A helical minibinder for a hemerythrin-like protein

The surface covered by this binder is a mostly helical face of a hemerythrin-like metal-binding protein from Desulfovibrionaceae, where small and hydrophobic residues lie among acidic and basic ones. The binder, 69 residues long, lays two helices across it. Every structure and binding effect described here is predicted by computation, not measured.

Target sequence: MPEICWNPSLNIGVADIDEQHEKLTGLINELYQSYAAGRAKEIITRIIGELSDYACYHFGTEEKLMAENGYPERDVHVAQHRVFMEKTIGFLVDTTKGEEELSTEVLDYLTDWWLGHIRGTDMRLAAFLKEKGKA

Starting binder: MEESDEERDEETRRMRKRMNEIIKLIIDLAENGDSSDEIAILLKELRELIPEYFDAIDEFYEEIKRRRQ

A model of the two together, with the target as the first chain:
């Protein structure tokens, strides 16, 4: 599968989250393209680091919303955030050691995971927030 | 939000900032080609911080839940 094509159907209806989703999607796309093009290890490492950093910020935004609003599916949602963070930090570890843990298959998994997170998990959060009058 | 909730929120923000700082240091060291022992120390700290961070946000959530529900 090629890069994620950003489009309005990916918006969940919470403006700050939608902006962060678009930015994070751009970083995932940049990682995919840079890896596929065979870019230098330093460039791949920088993009993984930027992705990890922005994901931490983005997930922090969602985690605070869930806590403040008593979101019933919080534990399952946060578990997905943890898996993503551990995965991207694992990539960072591997690239600094020169190990070959990244592959197009792994990157396809990451993009599919990310799309599923937006369209399923985050959409349920958005629906909950709208029912509470918060979005 | 109570004062303790704000302190908890600030604690989790500080942990995220520290993780960000570690990632930036690793990138800088890797770009300079000087990678071995210094990067390994930073990676160890980062790996330890991740579970601590998720423990902290779980505690934040459970405390809010106990007081507000």
């Amino acid at each position: 599968m090629p890069e994620i094509c950003w489009n309005p159907s990916l918006n969940i209806g919470v403006a700050d989250i939608d902006e962060q989703h678009e930015k994070l999607t751009g970083l995932i796309n940049e990682l995919y393209q840079s890896y596929a093009a065979g870019r230098a290890k330093e460039i791949i490492t920088r993009i993984i680091g930027e992705l990890s950093d922005y994901a931490c910020y983005h997930f922090g935004t969602e985690e605070k919303l869930m806590a403040e609003n008593g979101y019933p599916e919080r534990d399952v949602h946060v578990a997905q955030h943890r898996v993503f963070m551990e995965k991207t930090i694992g990539f960072l570890v591997d690239t600094t050691k020169g190990e070959e843990e990244l592959s197009t298959e792994v990157l396809d998994y990451l993009t599919d995971w990310w799309l599923g997170h937006i369209r399923g998990t985050d959409m349920r959060l958005a629906a909950f927030l709208k029912e509470k009058g918060k979005a | 939000m109570e004062e303790s909730d704000e302190e908890r929120d600030e604690e989790t923000r500080r942990m995220r900032k520290r993780m960000n700082e570690i990632i930036k240091l690793i990138i800088d060291l890797a770009e300079n080609g000087d990678s071995s022992d210094e990067i390994a120390i930073l990676l160890k700290e980062l790996r330890e911080l991740i579970p601590e961070y998720f423990d902290a946000i779980d505690e934040f959530y459970e405390e809010i839940k106990r007081r507000r529900q």

At the outset, binder helix 1 runs along the target from K64 past D53 to R46. Helix 2 crosses target V93, I89, R82 and E63 and ends near A67. Each trial is compared with the parent sequence, the best design up to that point.

Trial 1, R47Y+Y61F, ranks far worse. In the parent, binder R47 rests on target V93, while binder Y61 lies against target A67 and R74 and hydrogen-bonds to the backbone of target Y71. Phenylalanine lacks the hydroxyl that probably makes this bond, but the variant cannot be placed reliably, and either swap could be responsible.

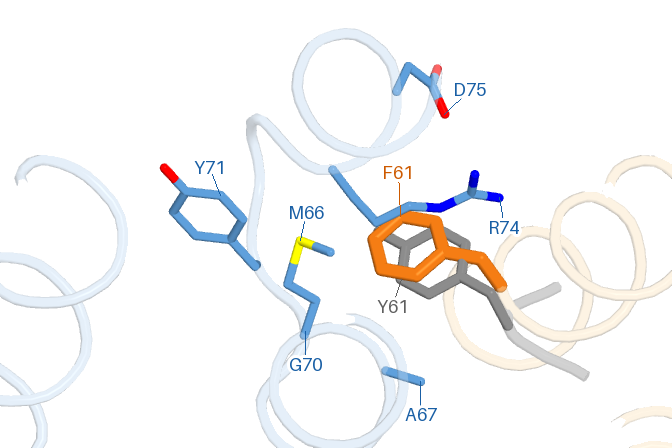
Y61F near target A67, Y71 and R74, with the old side chain in gray, the new in orange and target residues in blue. Here and below, any dashes link polar atoms that lie close in one sampled model; the text counts only contacts that most of the models share.

In trial 2, P51W+Y61H+I64M, predicted binding is weaker. Binder H61 keeps target R74 but loses A67 and the Y71 hydrogen bond, and binder M64 also leaves A67. Binder W51, like the proline, only grazes target R82. A looser end to helix 2 may outweigh the new contact of binder M19 with target C56.

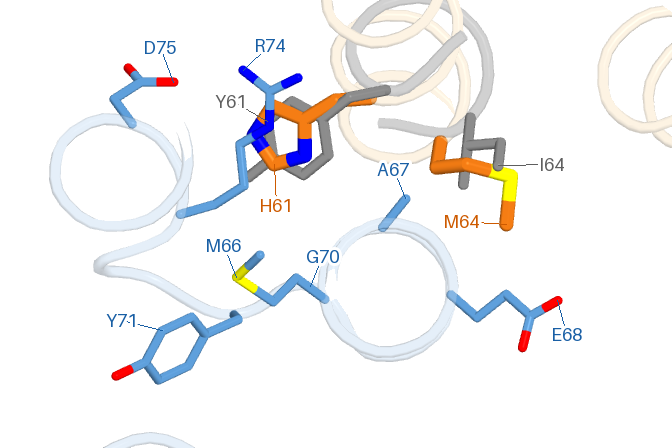
Y61H and I64M beside target A67, E68, Y71 and R74.

Trial 3, E31P+I39L+Y53F, is expected to reduce affinity. Binder position 31 trades a salt bridge to target R46 for contact with E42, position 39 leaves target T96, and position 53 loses its hydrogen bond to target E63. Binder R16 gains a salt bridge to E63, but binder D9 loses one to target K64. Proline may also strain helix 1.

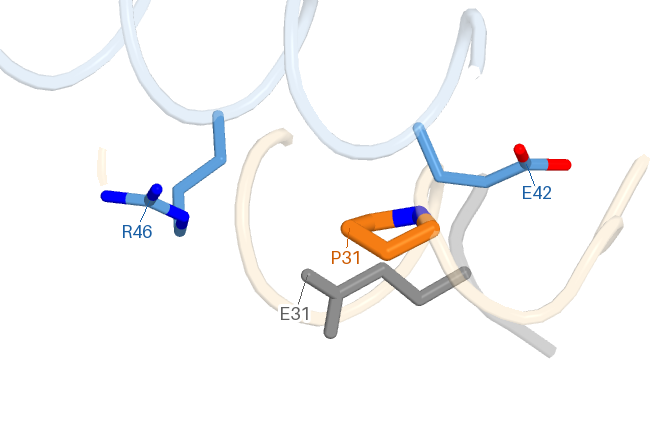
E31P with target E42 and R46.

Trial 4, E31A+I50L+F54I, is computed to be highly unfavorable. The replaced residues meet the target at R46, at I89, and across V78, H81 and R82, respectively. No dependable model of the complex emerges, though isoleucine plausibly covers less of that last patch than an aromatic ring does.

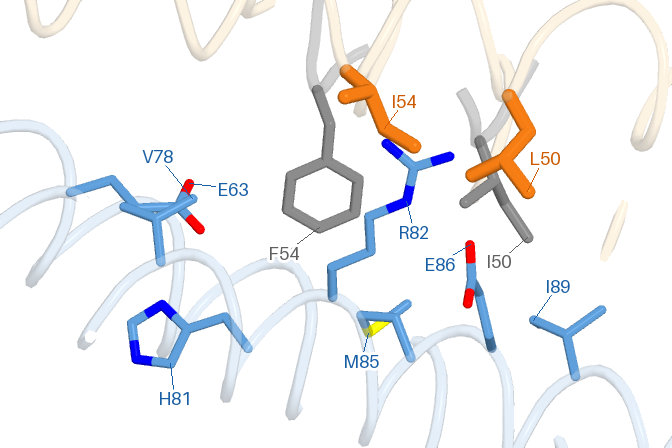
F54I and I50L, overlaid on the parent pose, near target V78, H81, R82 and I89.

With D28E+E31D+I57L, trial 5 ranks about the same, and the starting binder remains the parent sequence. Binder position 28 stays out of steady contact, and the shorter D31 only brushes target E42 and R46. Binder L57 loses target V78 but keeps E63 and the backbone hydrogen bond to R74. The R46 salt bridge thus seems dispensable here, unless new contacts of binder M19 and N20 with target C56 compensate.

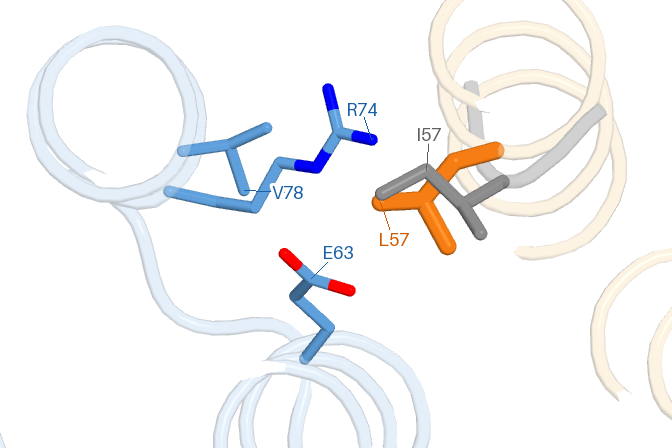
I57L among target E63, R74 and V78.

In trial 6, P51N+F54Y+I64Y, predicted binding is stronger. Binder Y54 retains target V78, H81 and R82, adds M85, and both touches and hydrogen-bonds to E63. Tyrosine seems suited to a partly nonpolar patch with a carboxylate at its edge. Target R82, which the proline only grazed, now hydrogen-bonds to binder N51 and pairs with binder D55. Binder Y64 meets target A67 more lightly than isoleucine did. The swaps are not tested separately, and all three enter the parent sequence.

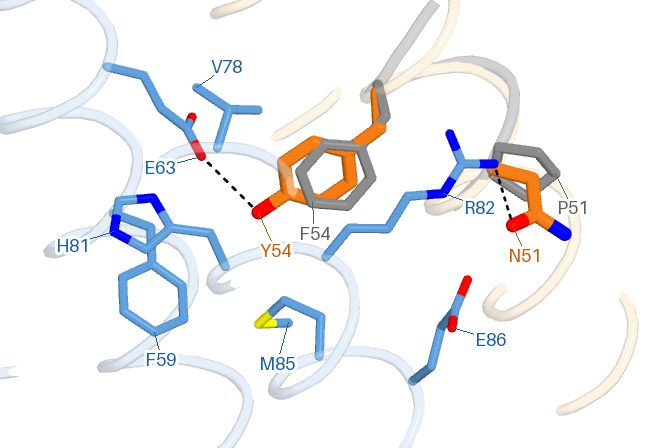
F54Y and P51N with target E63, V78, H81, R82 and M85.

Trial 7, K24F+Y61W, is predicted to stabilize the complex. Binder F24 lies against target D53, where lysine had no lasting partner. Binder Y61 in this parent touches target A67 and R74; tryptophan keeps both, extends over the loop residues G70 and Y71, and hydrogen-bonds to D75. Its broad ring and NH donor appear to match this site, although F24 may share the credit. Both swaps are carried forward.

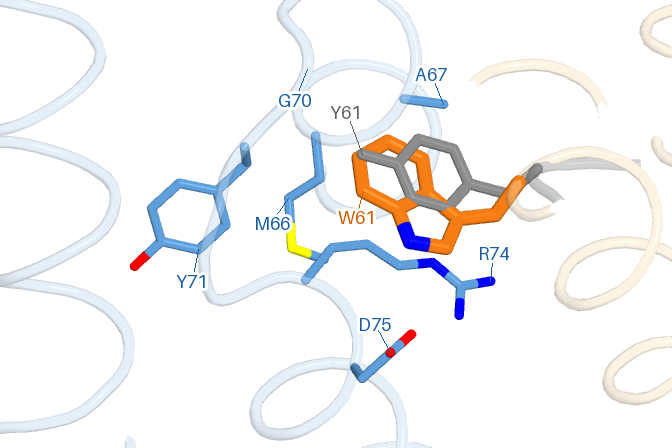
Y61W beside target A67, G70, Y71, R74 and D75.

Trial 8, T12L+R47Y+W61F, ranks worse than this new parent. Of the tryptophan's target partners, binder F61 retains only R74. Binder position 47 shifts from glancing contact with target I89 and V93 to an equally faint one with E86, while position 12 has no steady partner before or after.

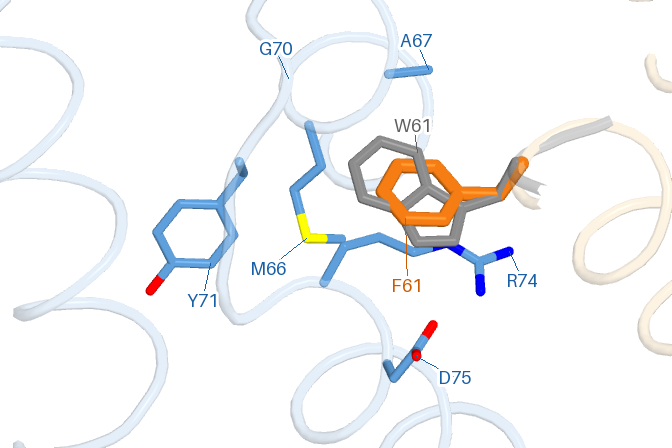
W61F near target A67, R74 and D75.

Trial 9, R47Y+W61F, is also computed to be unfavorable, so the preceding loss does not require T12L. Binder F61 here reaches target M66, A67, G70 and R74, but misses Y71 and cannot hydrogen-bond to D75. Since binder Y47 merely skims target E86, the missing indole is the likelier cause.

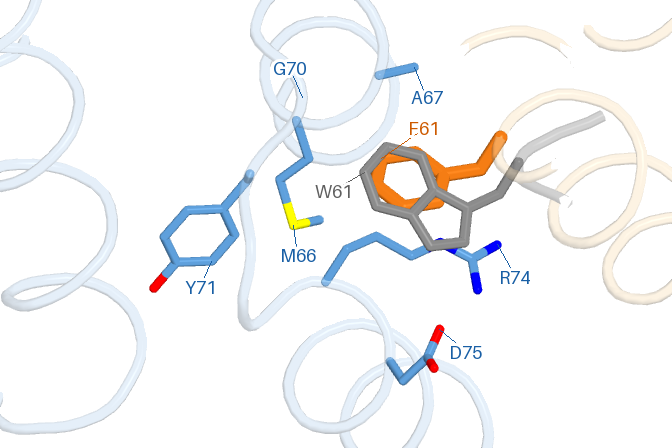
W61F with target M66, A67, G70 and R74.

For trial 10, D9P+F24L+A30Q, predicted binding is much weaker. Binder P9 forfeits the salt bridge to target K64, and binder L24 loses the ring's contact with target D53. Binder Q30 settles against target E42, T45 and T96, where alanine made little contact. That gain apparently cannot offset the losses and a proline within helix 1.

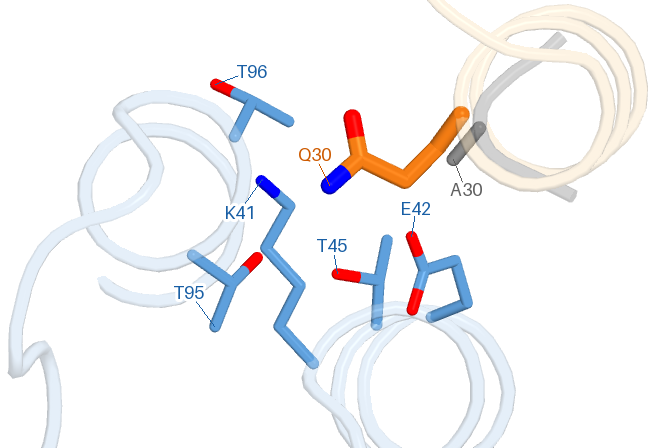
A30Q near target E42, T45 and T96.

Trial 11, N20K+W61F, is predicted to destabilize the complex. Binder position 20 exchanges its hydrogen bond to target D53 for a salt bridge, while binder F61 again lacks target Y71 and D75. Binder D55 also parts from target R82. The result fits a preference for tryptophan, though the lysine may contribute.

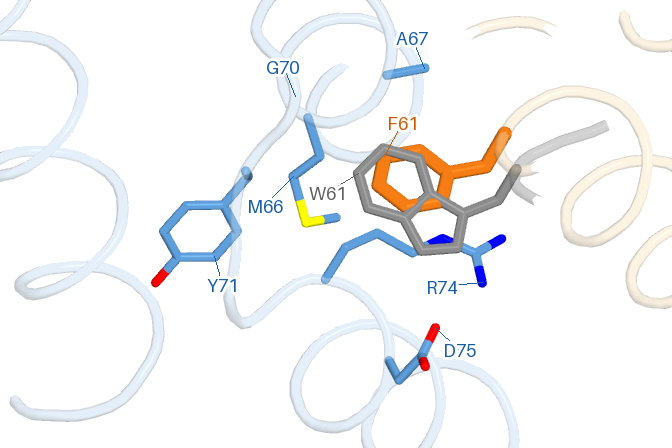
W61F beside target G70, Y71, R74 and D75.

Trial 12, A30L+E31M+N51D, ranks far worse. Binder L30 reaches target T96, and binder M31 touches target R46 without pairing charges. Binder D51 forms a salt bridge to target R82 but sits near target E86, which may repel it. Binder I23 and L43 also lose some packing, suggesting a shift in how the helices sit.

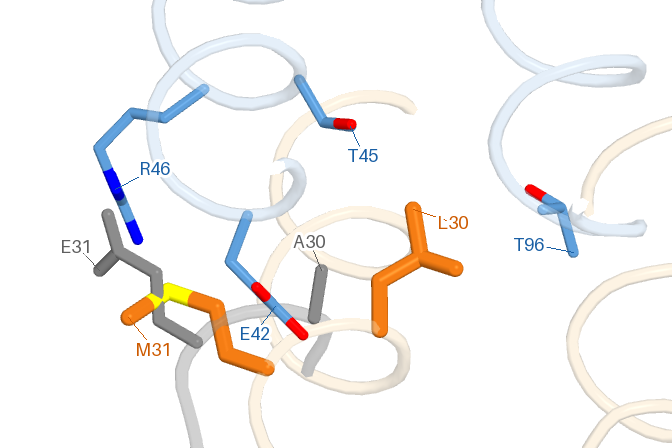
E31M and A30L with target E42, T45, R46 and T96.

Trial 13, D9E+E31D+Y54R, is expected to reduce affinity sharply. The binder has no trustworthy placement, so its new contacts are unknown. The two acidic swaps preserve the charges that paired with target K64 and R46. Y54R is the more drastic change, removing a well-surrounded ring and putting a positive charge where target R82 is a neighbor.

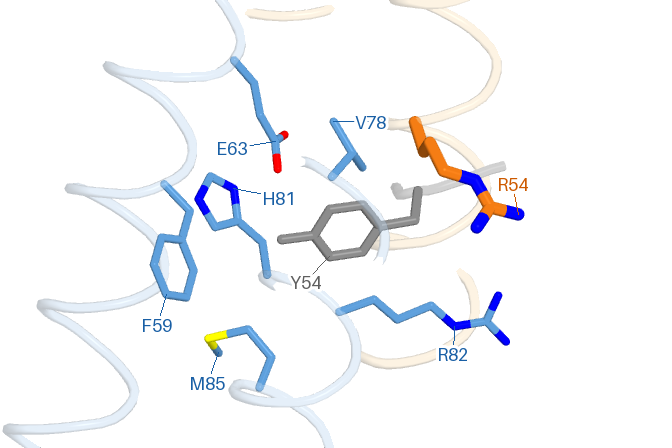
Y54R among target E63, H81, R82 and M85.

In trial 14, D9F+N51R+Y54P, predicted binding is far weaker. The swaps remove the side chains that bond to target K64, R82 and E63, respectively, and proline probably distorts helix 2. The modelled arrangement is too uncertain to separate these effects.

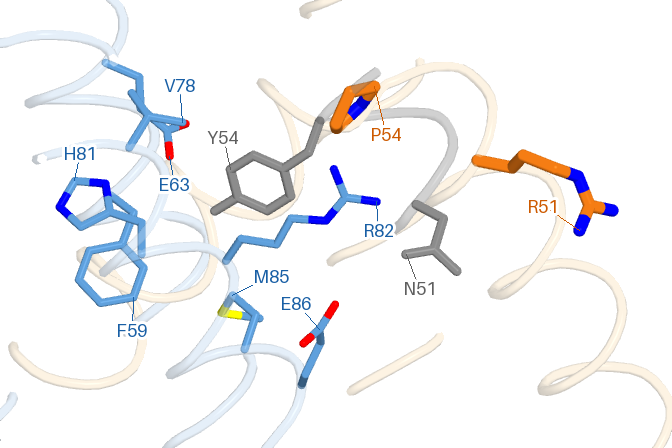
Y54P and N51R, superimposed on the parent pose, near target E63, R82 and E86.

Trial 15, F24W+E31F+I57V, ranks worse. Binder W24 spreads over target R46, G49 and E50 and hydrogen-bonds to D53, while binder F31 gives up the salt bridge for contact with target K41, E42 and T45. Binder V57 keeps isoleucine's partners. The bulky rings may displace helix 1, since binder M19 loses target C56 and binder I23 loses target G49 and S52.

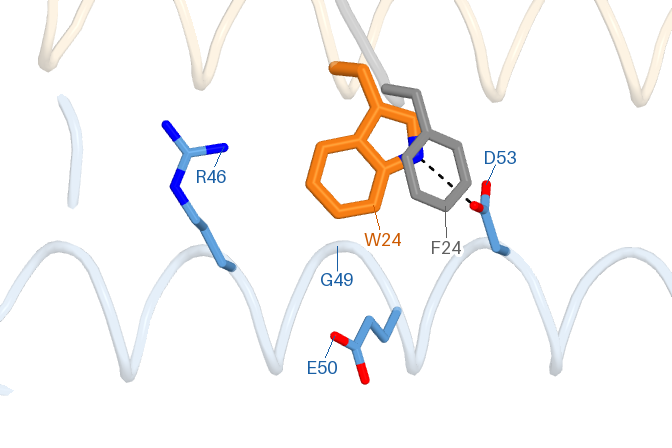
F24W with target R46, G49, E50 and D53.

Trial 16, I57D+W61F, is predicted to destabilize the complex severely. No reliable binding geometry is found. Besides removing the indole, the swaps put a carboxylate where binder I57 rests against target E63, so charge repulsion is a reasonable inference.

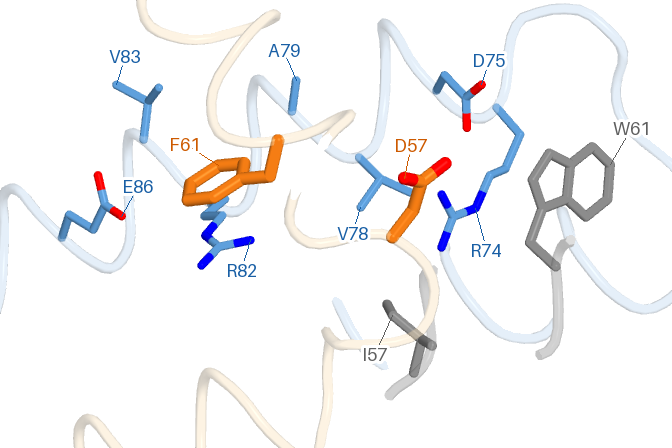
W61F and I57D, laid onto the parent pose, with target R74, D75, V78 and R82.

The best design overall comes from trial 7. It carries K24F+P51N+F54Y+Y61W+I64Y and ranks far better than the start, with a confidently predicted interface.

Final binder: MEESDEERDEETRRMRKRMNEIIFLIIDLAENGDSSDEIAILLKELRELINEYYDAIDEFWEEYKRRRQ

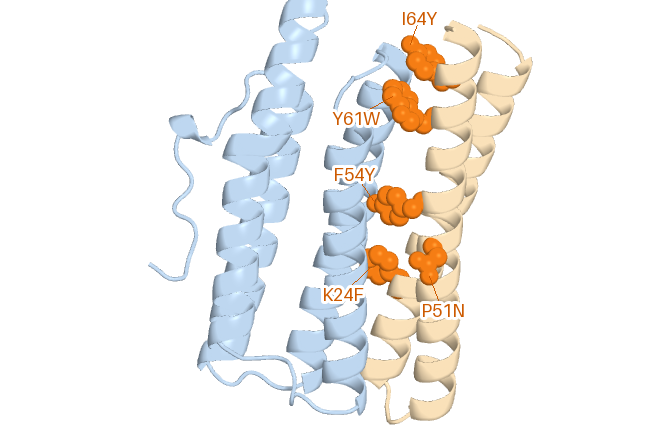
The final complex, with the target pale blue, the binder pale orange and side chains that differ from the start as orange spheres.

The predictions favor two aromatic hydrogen-bond donors on binder helix 2: tyrosine at 54, between target E63 and the patch from V78 to M85, and tryptophan at 61, spanning target A67 to D75. Around them, the favored binder has a neutral polar residue at 51 for target R82 and an aliphatic one at 57. On helix 1 it has phenylalanine at 24 against target D53, and acids at 9 and 31 facing target K64 and R46, although the latter salt bridge can be lost without evident cost. Binder I23, I27, L43, L46 and I50 supply further nonpolar packing.

The predictions disfavor smaller rings at binder position 61, nonaromatic residues at 54, an acid at 57, new prolines in the helices, and extra bulk near 30 and 31 that gains local contacts while others are lost. Because the swaps come in groups, each of these preferences is an inference from combined changes.